# Substitutions in a minibinder against a peptidase C39-like protein

The target was a peptidase C39-like domain-containing protein from Actinomycetes.

Target sequence: MASIRESWRYLTLSTLLSPLAPPTRAGDLARRLATDVLPERLAGRLPDTAHAASAHDARALGGTPARIGGARAVQRDATTCGSAALVHLAALGDPELVRWIEDGTAPASPRPEVPDVAGRVDLVASGMELTDPDRRFDAAQRVVKSATSRRAIGPVGWPEGLGTPPWTAARQARFPGVSYRVAPVDDRTARGAAVLAAVHAATTAGIPVPLYTSGDLGRGLRFAVPRHVVLALPQGTDDDAASGRSARPGAPSLTIYEPSRGLTHVVALADLLARTSPLKALGSWSHVVAALLPRPAA

Starting minibinder: DDDDFFKKLKKALEDDESELEDAEDYEYFLEELAFIILMLGPILSPDEYDFLIDFFEKIVDKYEDVVDDDDDDDDDDR

Here is the predicted structure of the unmutated complex.
């Protein structure tokens, strides 16, 4: 039997995850999402999730503070970056979720991200409080973390000390008219670049896209383990995105919510493809290793 | 304990395998299995890891049979 190190050599992400996918299919998917996904349904209905920091503070932090209903949109702990991204995603498409975060007003119908405190002994036992926007955002992250860890492989739960699996994150991801599917990315290749172009097309169509980030896939599979989750935001979701585009007119860019520091960053698509150093937009990781690409809901 | 977890994992994967029908089912299963291998690998024994690799390769073989049986003409996009 080959050694574990030798096995890793044969299991590059692009060879293992997408050996039969042609390089042009991500571009075709991006065009279909840009054409077929429902931008008119979302026009003018996105919640005001951005809060402008002073120009001085934004430069010092390297980004703009992210807020959802007044909550600082910061991951609760080292294991909840995926949960924070998924709560943010849902909030972008659900004004009632934003209102619940802001002032505690119950949504008209149950939301997967909102705890049912009357029936949730684990929330009570953990001492969870729902007294202000930050605590409600933290509680939503805990609910989502639990949901994405249960029944991850058939009836088998996923260890919560590990990061949120891409397929359970795709299952949990909630945005109007959209379902999400995992798309592996090797950004060393044309296929990886095509997936990132599809991400850009989706956000241009007003659809947020979760991204998994990690180290350099060229160094081996253990450096390619999905380590962190960020969220590519719809175009025009904050003032910095609208004004920041003038710094490099016409160049494709993404606005990325990074939950470890609770910031948004504007990043040129070319800088993502350059892969030369860690990016703050990627949580100080250097590579995108998966995207949850949107598809029209059935 | 750890032995119970891997035994349950094997059963769950084999049950999911039995439900695979078309090429899209296989593609999703292979993507999920690849990430399972990537994310669990650091905590699996060498024998458990080798089992998952062998299982993955088996599913690839089945996937290739399903794709070949479709008799589709590949797009001539070169």
């Amino acid at each position: 039997m080959a050694s574990i190190r030798e096995s890793w050599r044969y299991l590059t992400l692009s060879t293992l995850l997408s050996p039969l996918a042609p390089p042009t299919r991500a571009g075709d998917l991006a065009r279909r999402l840009a054409t077929d996904v429902l931008p008119e349904r979302l026009a003018g209905r996105l919640p005001d999730t951005a809060h402008a920091a002073s120009a001085h503070d934004a430069r010092a932090l390297g980004g703009t503070p992210a807020r959802i209903g007044g909550a600082r949109a910061v991951q609760r702990d080292a294991t909840t970056c995926g949960s924070a991204a998924l709560v943010h995603l849902a909030a972008l498409g659900d004004p009632e979720l934003v209102r619940w975060i802001e002032d505690g007003t119950a949504p008209a119908s149950p939301r997967p991200e909102v705890p049912d405190v009357a029936g949730r002994v684990d929330l009570v036992a953990s001492g969870m409080e729902l007294t202000d926007p930050d605590r409600r955002f933290d509680a939503a992250q805990r609910v989502v973390k639990s949901a994405t860890s249960r029944r991850a492989i058939g009836p088998v739960g996923w260890p919560e000390g590990l990061g949120t699996p891409p397929w359970t994150a795709a299952r949990q991801a909630r945005f109007p008219g959209v379902s999400y599917r995992v798309a592996p990315v090797d950004d060393r290749t044309a296929r990886g670049a095509a997936v990132l172009a599809a991400v850009h097309a989706a956000t241009t169509a007003g659809i947020p896209v979760p991204l998994y980030t990690s180290g350099d896939l060229g160094r081996g599979l253990r450096f390619a383990v999905p380590r962190h989750v960020v969220l590519a935001l719809p175009q025009g979701t904050d003032d910095d995105a609208a004004s920041g585009r003038s710094a490099r007119p016409g160049a494709p860019s993404l606005t990325i919510y990074e939950p470890s520091r609770g910031l948004t960053h504007v990043v040129a698509l070319a800088d993502l493809l350059a892969r030369t150093s860690p990016l703050k937009a990627l949580g100080s990781w250097s590579h995108v290793v998966a995207a949850l690409l949107p598809r029209p809901a059935a | 304990d750890d032995d119970d977890f891997f035994k349950k994992l094997k059963k769950a994967l084999e049950d999911d395998e039995s439900e695979l029908e078309d090429a899209e089912d296989y593609e999703y299963f292979l993507e999920e299995l690849a990430f399972i291998i990537l994310m669990l690998g650091p905590i699996l024994s060498p024998d458990e890891y080798d089992f998952l690799i062998d299982f993955f390769e088996k599913i690839v073989d089945k996937y290739e049979d399903v794709v070949d049986d479709d008799d589709d003409d590949d797009d001539d996009d070169r």

All structures and outcomes described here came from computational prediction, and none was measured in an experiment.

## The third helix and the centre of the second

The first candidate, p.Ile53Thr, left predicted affinity essentially unchanged. Ile53, in the binder's third helix, had only grazed target Leu11, and the smaller, more polar threonine found no consistent partner. The pose shifted, and binder Leu40 gained contact with target Pro159. Position 53 seemed to contribute little in this setting, and the starting design remained the parent, the best design so far and the basis for the next candidate.

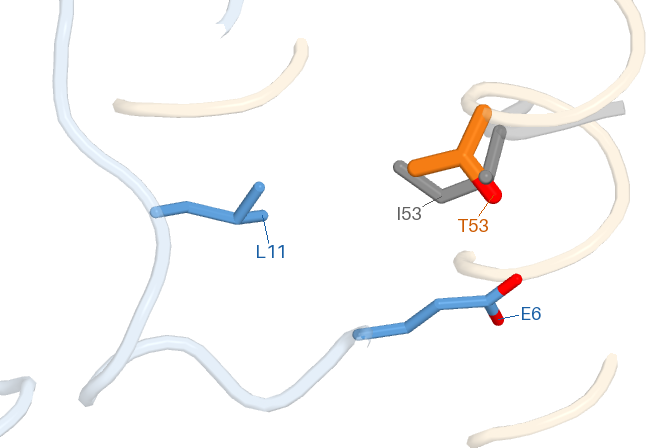
The p.Ile53Thr substitution near target Glu6 and Leu11, with the old side chain in gray, the new one in orange and target residues in blue. In every panel, a dashed line is a polar contact in that particular model; a bond that most other predictions lack is treated as absent in the text.

With p.Glu32Leu, predicted affinity decreased. Glu32, in the binder's second helix, had both rested against target Trp167 and formed a hydrogen bond with it. Leucine offers a nonpolar surface but no side-chain hydrogen bond, which may have mattered, although the candidate could not be placed reliably enough to tell. Glutamate was retained.

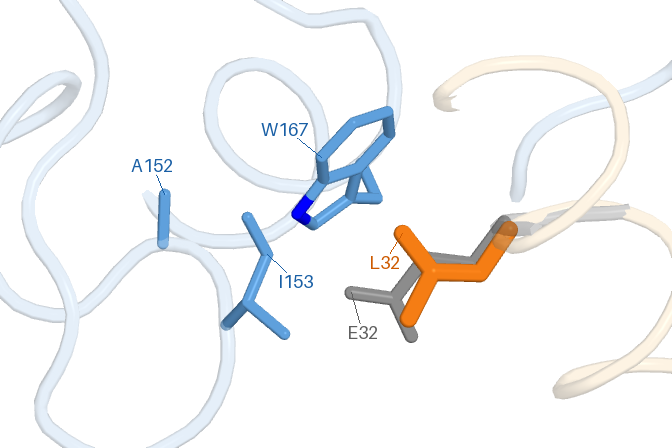
The p.Glu32Leu variant laid onto the parent's pose, with target Ala152, Ile153 and Trp167.

The substitution p.Leu38Asn was expected to reduce affinity sharply. On the same helix, Leu38 had sat against target Leu13 and Leu221, and the asparagine variant had no dependable pose. A polar amide between two leucines would probably give up its water without finding a hydrogen-bonding partner in return.

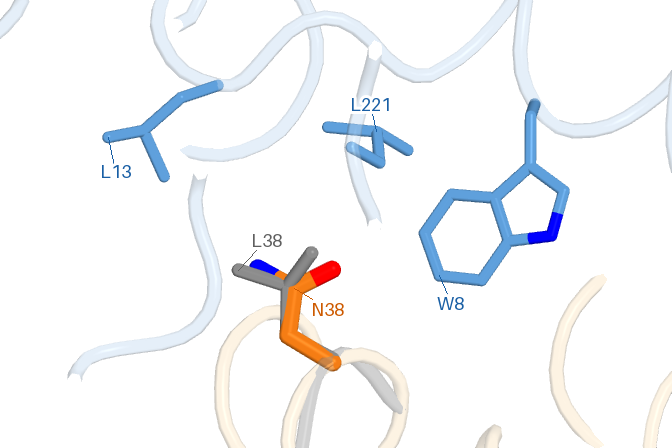
The p.Leu38Asn variant superimposed on the parent's pose, with target Trp8, Leu13 and Leu221.

Next, p.Phe35Tyr underperformed in silico. Binder Phe35 had occupied a largely hydrophobic pocket formed by target Leu13, Pro166, Trp167, Val182, Pro184, Pro226 and Ala290. Tyrosine differs only by a hydroxyl group, yet its placement was uncertain, suggesting that the pocket lacked either the room or a polar partner for that group. The parent kept both Leu38 and Phe35.

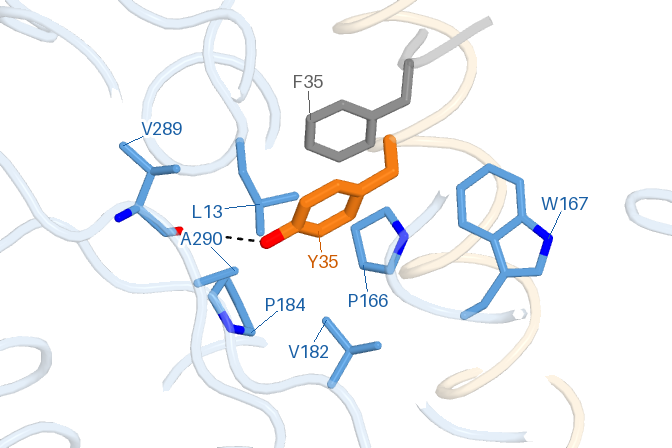
The p.Phe35Tyr substitution among target Leu13, Pro166, Trp167, Val182, Pro184, Val289 and Ala290.

## The target loop around Val156 and Trp158

Predicted affinity fell steeply with p.Phe5Asn. Phe5, in the binder's first helix, had laid its ring against Val156 in a target loop. No trustworthy complex emerged with asparagine, whose short, polar side chain would be a poor cover for a valine. The substitution was discarded.

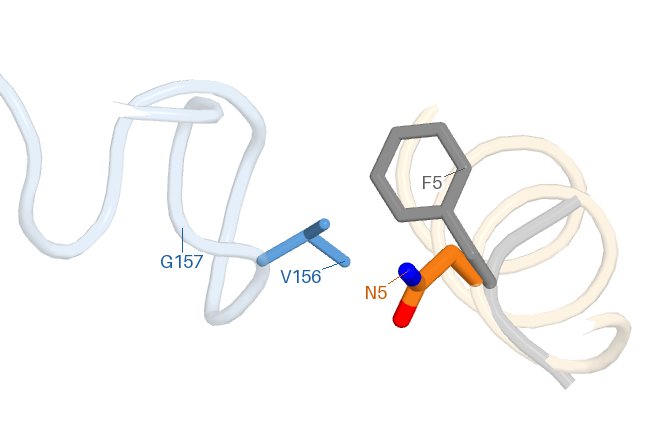
The p.Phe5Asn variant laid onto the parent's pose, beside target Val156 and Gly157.

The candidate p.Leu40Tyr was expected to hurt binding considerably. Leu40, in the binder's second helix, had leaned on target Trp158, whereas the tyrosine variant could not be positioned with confidence. Although aromatic rings often pair well with tryptophan, this longer, stiffer, hydroxyl-bearing side chain may not have fitted the available space. Leucine stayed.

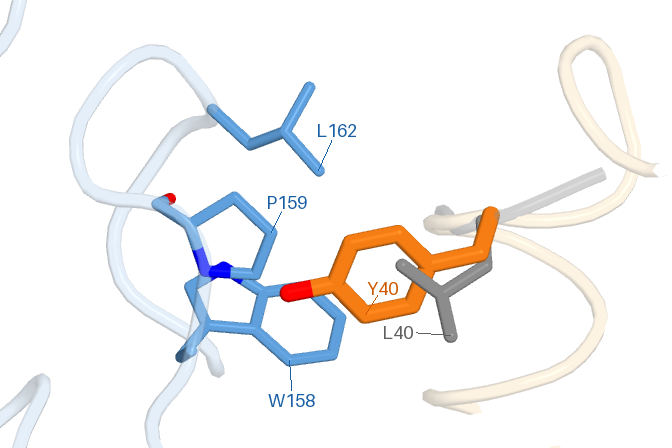
The p.Leu40Tyr variant overlaid on the parent's pose, with target Trp158, Pro159 and Leu162.

For p.Phe5His, the model gave a large decrease in affinity. The contact between binder Phe5 and target Val156 again gave way to an unreliable pose. Histidine preserves a ring, but a smaller and more polar one, so the position appeared to need hydrophobic surface beyond aromaticity alone. The starting design was still the parent.

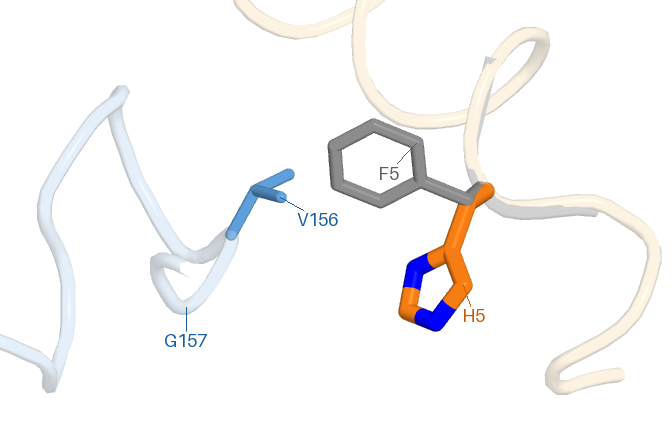
The p.Phe5His variant superimposed on the parent's pose, beside target Val156 and Gly157.

## The surfaces at target Trp8, Trp158 and Pro159

The substitution p.Tyr49Met outperformed the parent in silico. Tyr49, in the binder's third helix, had touched target Trp8, and methionine kept that contact, while binder Phe35 lost its contact with target Val182. The contacts alone did not explain the gain, though a flexible, nonpolar chain might settle against the indole more easily than a rigid phenol. This candidate became the parent.

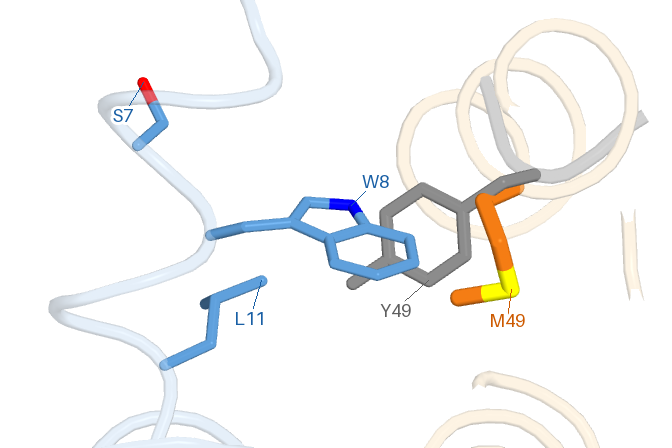
The p.Tyr49Met substitution beside target Ser7, Trp8 and Leu11.

On this background, p.Met39Tyr was expected to reduce affinity greatly. Met39, in the binder's second helix, had nestled among target Trp158, Pro165 and Pro226, and the tyrosine variant yielded no convincing pose. Methionine can bend to follow such ring-shaped neighbours, and a bulky phenol presumably matched them less well. It was not carried forward.

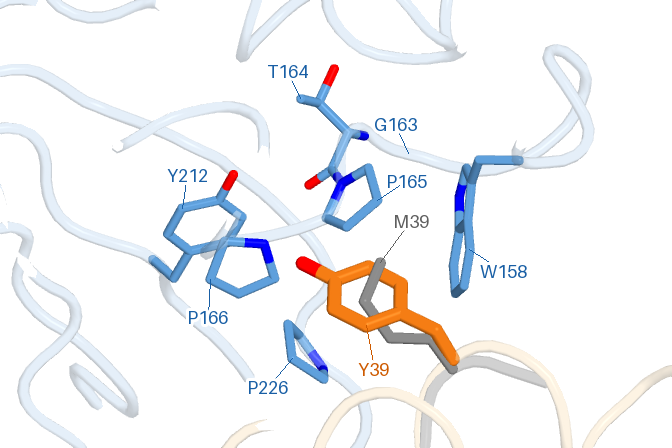
The p.Met39Tyr variant laid onto the parent's pose, with target Trp158, Gly163, Thr164, Pro165, Pro166, Tyr212 and Pro226.

A large drop in predicted affinity followed p.Phe5Gln. In this parent, binder Phe5 reached target Pro159 as well as Val156, but with glutamine the arrangement of the complex was uncertain. Asparagine, histidine and glutamine differ in length and shape, so their shared polarity and the loss of the phenyl surface offered the simplest explanation. Phe5 was kept.

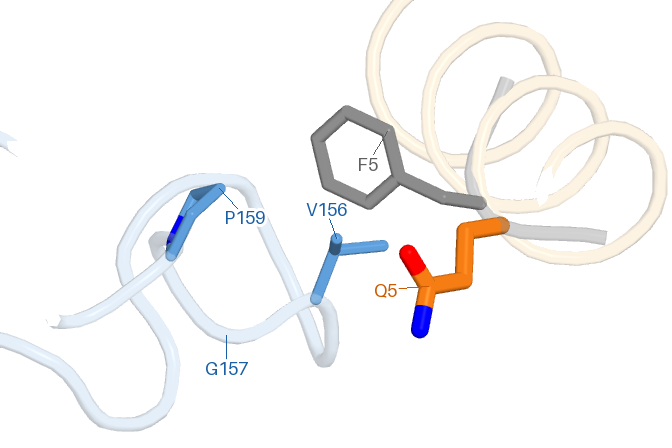
The p.Phe5Gln variant overlaid on the parent's pose, near target Val156, Gly157 and Pro159.

## The patches at target Ile153 and Pro184

With p.Asp16Leu, predicted affinity increased. Asp16, in the binder's first helix, had made only glancing contact with target Ile153 and Gly154, whereas leucine packed against Ile153. Replacing a carboxylate with a hydrocarbon probably extended the nonpolar cover that binder Leu9, Ala12 and Leu13 already gave that residue. Binder Ile53 lost a contact it had been making with target Trp8, but the candidate still became the parent, carrying both Leu16 and Met49.

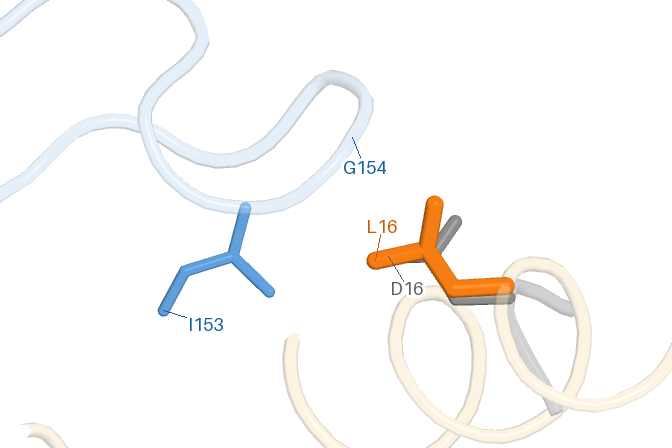
The p.Asp16Leu substitution next to target Ile153 and Gly154.

The candidate p.Leu13Gln underperformed by a wide margin in silico. The binder's Leu13, one helical turn from position 16, had also pressed against target Ile153, and the glutamine variant had no reliable placement. An amide in this hydrophobic cluster plausibly disrupted its packing, and leucine was retained.

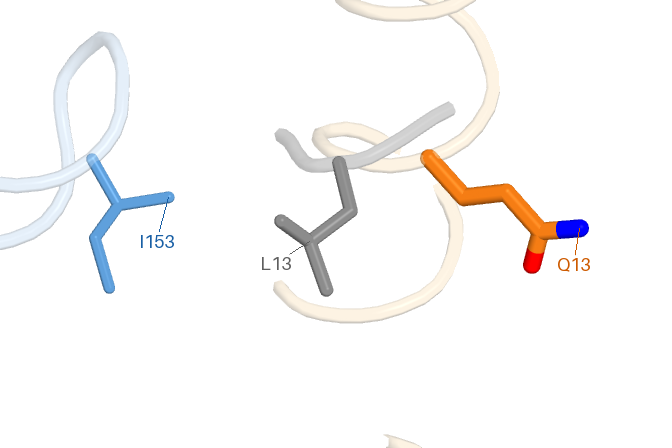
The p.Leu13Gln variant superimposed on the parent's pose, beside target Ile153.

The substitution p.Glu31Ile was expected to enhance affinity. Glu31, in the binder's second helix, had lain against target Leu20 and Pro184, neither of which could complement its charge. Isoleucine kept both contacts and added target Val182, while binder Ile53 regained target Trp8. A branched hydrocarbon apparently suited this nonpolar patch better, and Ile31 joined Leu16 and Met49 in the new parent.

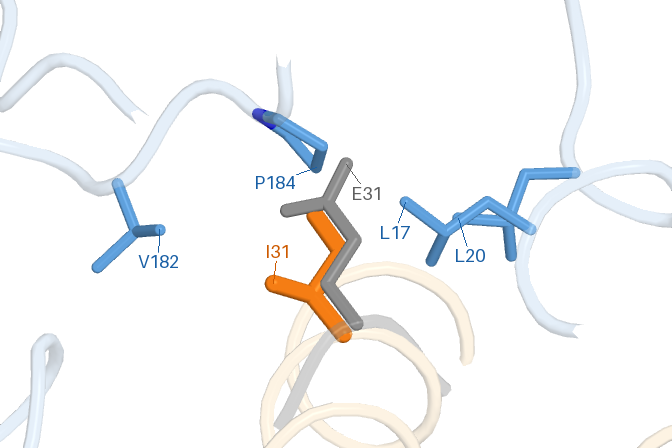
The p.Glu31Ile substitution among target Leu17, Leu20, Val182 and Pro184.

## Contacts near target Pro226, Ile153 and Trp167

Introduced into this parent, p.Met39Tyr decreased predicted affinity, though less severely than before. This time the contacts could be read: tyrosine kept methionine's partners Trp158 and Pro226 on the target, lost Pro165, and reached Pro166 and Val225. The new contacts evidently did not compensate, consistent with a site better fitted by a slender, flexible chain. Met39 remained.

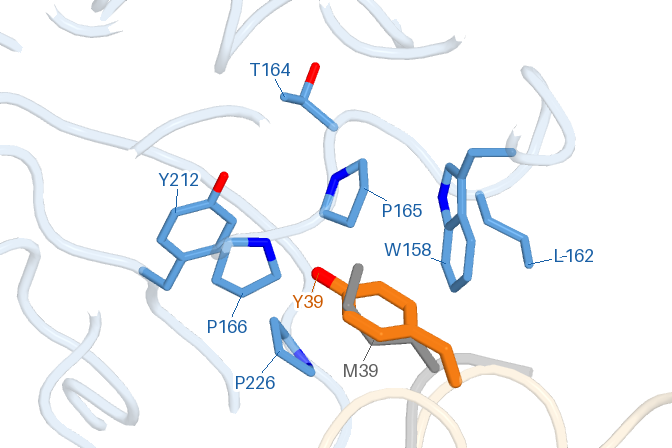
The p.Met39Tyr substitution with target Trp158, Leu162, Thr164, Pro165, Pro166, Tyr212 and Pro226.

The candidate p.Ala12Leu was expected to hurt binding badly. Ala12, in the binder's first helix, had touched target Ile153, and the leucine variant gave no credible pose. Although leucine had been favoured at position 16 against the same target residue, position 12 probably lay too close to the loop for a large side chain. Alanine was kept.

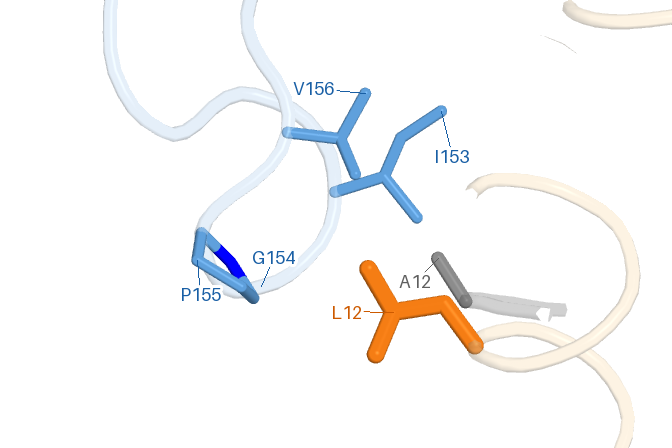
The p.Ala12Leu variant laid onto the parent's pose, with target Ile153, Gly154, Pro155 and Val156.

Predicted affinity decreased greatly with p.Glu32Pro. Binder Glu32 packed against target Trp167 in this parent without the earlier hydrogen bond, and proline preserved that contact, so the contacts did not account for the loss. Proline lacks a backbone amide hydrogen and may have distorted the second helix. Since leucine had also underperformed here, glutamate's polar character may have mattered as well. The parent was unchanged.

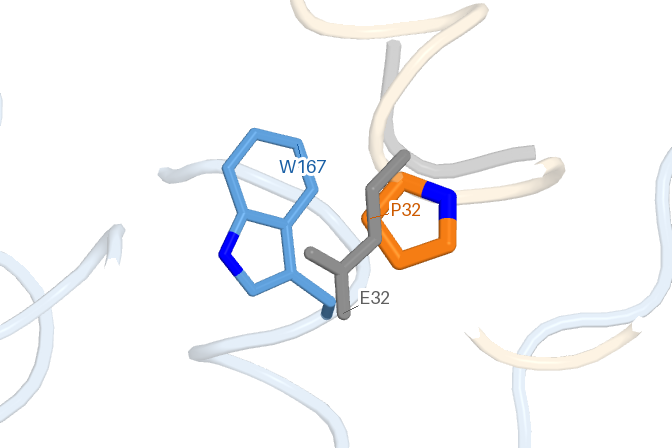
The p.Glu32Pro substitution against target Trp167.

## What the predictions favoured

The best design overall was p.Asp16Leu + p.Glu31Ile + p.Tyr49Met, which far outperformed the starting design in silico and had a confidently predicted interface.

Final minibinder: DDDDFFKKLKKALEDLESELEDAEDYEYFLIELAFIILMLGPILSPDEMDFLIDFFEKIVDKYEDVVDDDDDDDDDDR

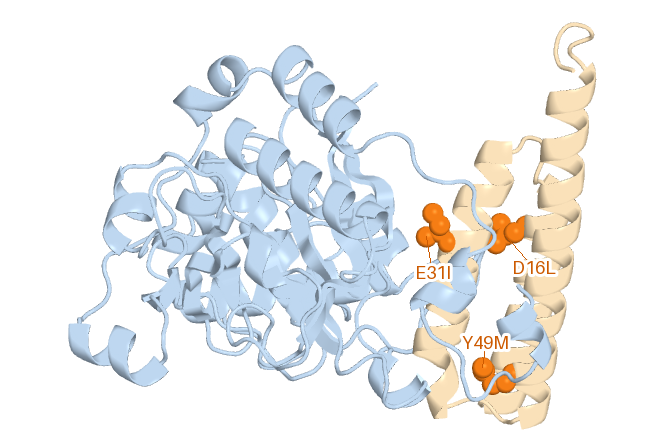
The final complex, with the target in pale blue, the binder in pale orange and the side chains that differ from the start as orange spheres.

The predictions favoured a mainly hydrophobic binding face with closely matched side-chain sizes. The binder's second helix carried the core: Phe35 in the pocket by target Trp167 and Pro184, Leu38 against target Leu13 and Leu221, and flexible Met39 with Leu40 at target Trp158. Glutamate was preferred to either replacement at position 32. In the first helix, Phe5 covered target Val156 and Pro159, while Leu13 and a small Ala12 met target Ile153.

Predicted gains came from replacing acidic residues that faced nonpolar patches, giving binder Leu16 and Ile31, and from methionine at position 49 against target Trp8. Position 53 tolerated threonine in the starting design. The predictions argued against polar residues at binder positions 5, 13 and 38, tyrosine at 35, 39 and 40, added bulk at 12, and proline at 32 within the central helix.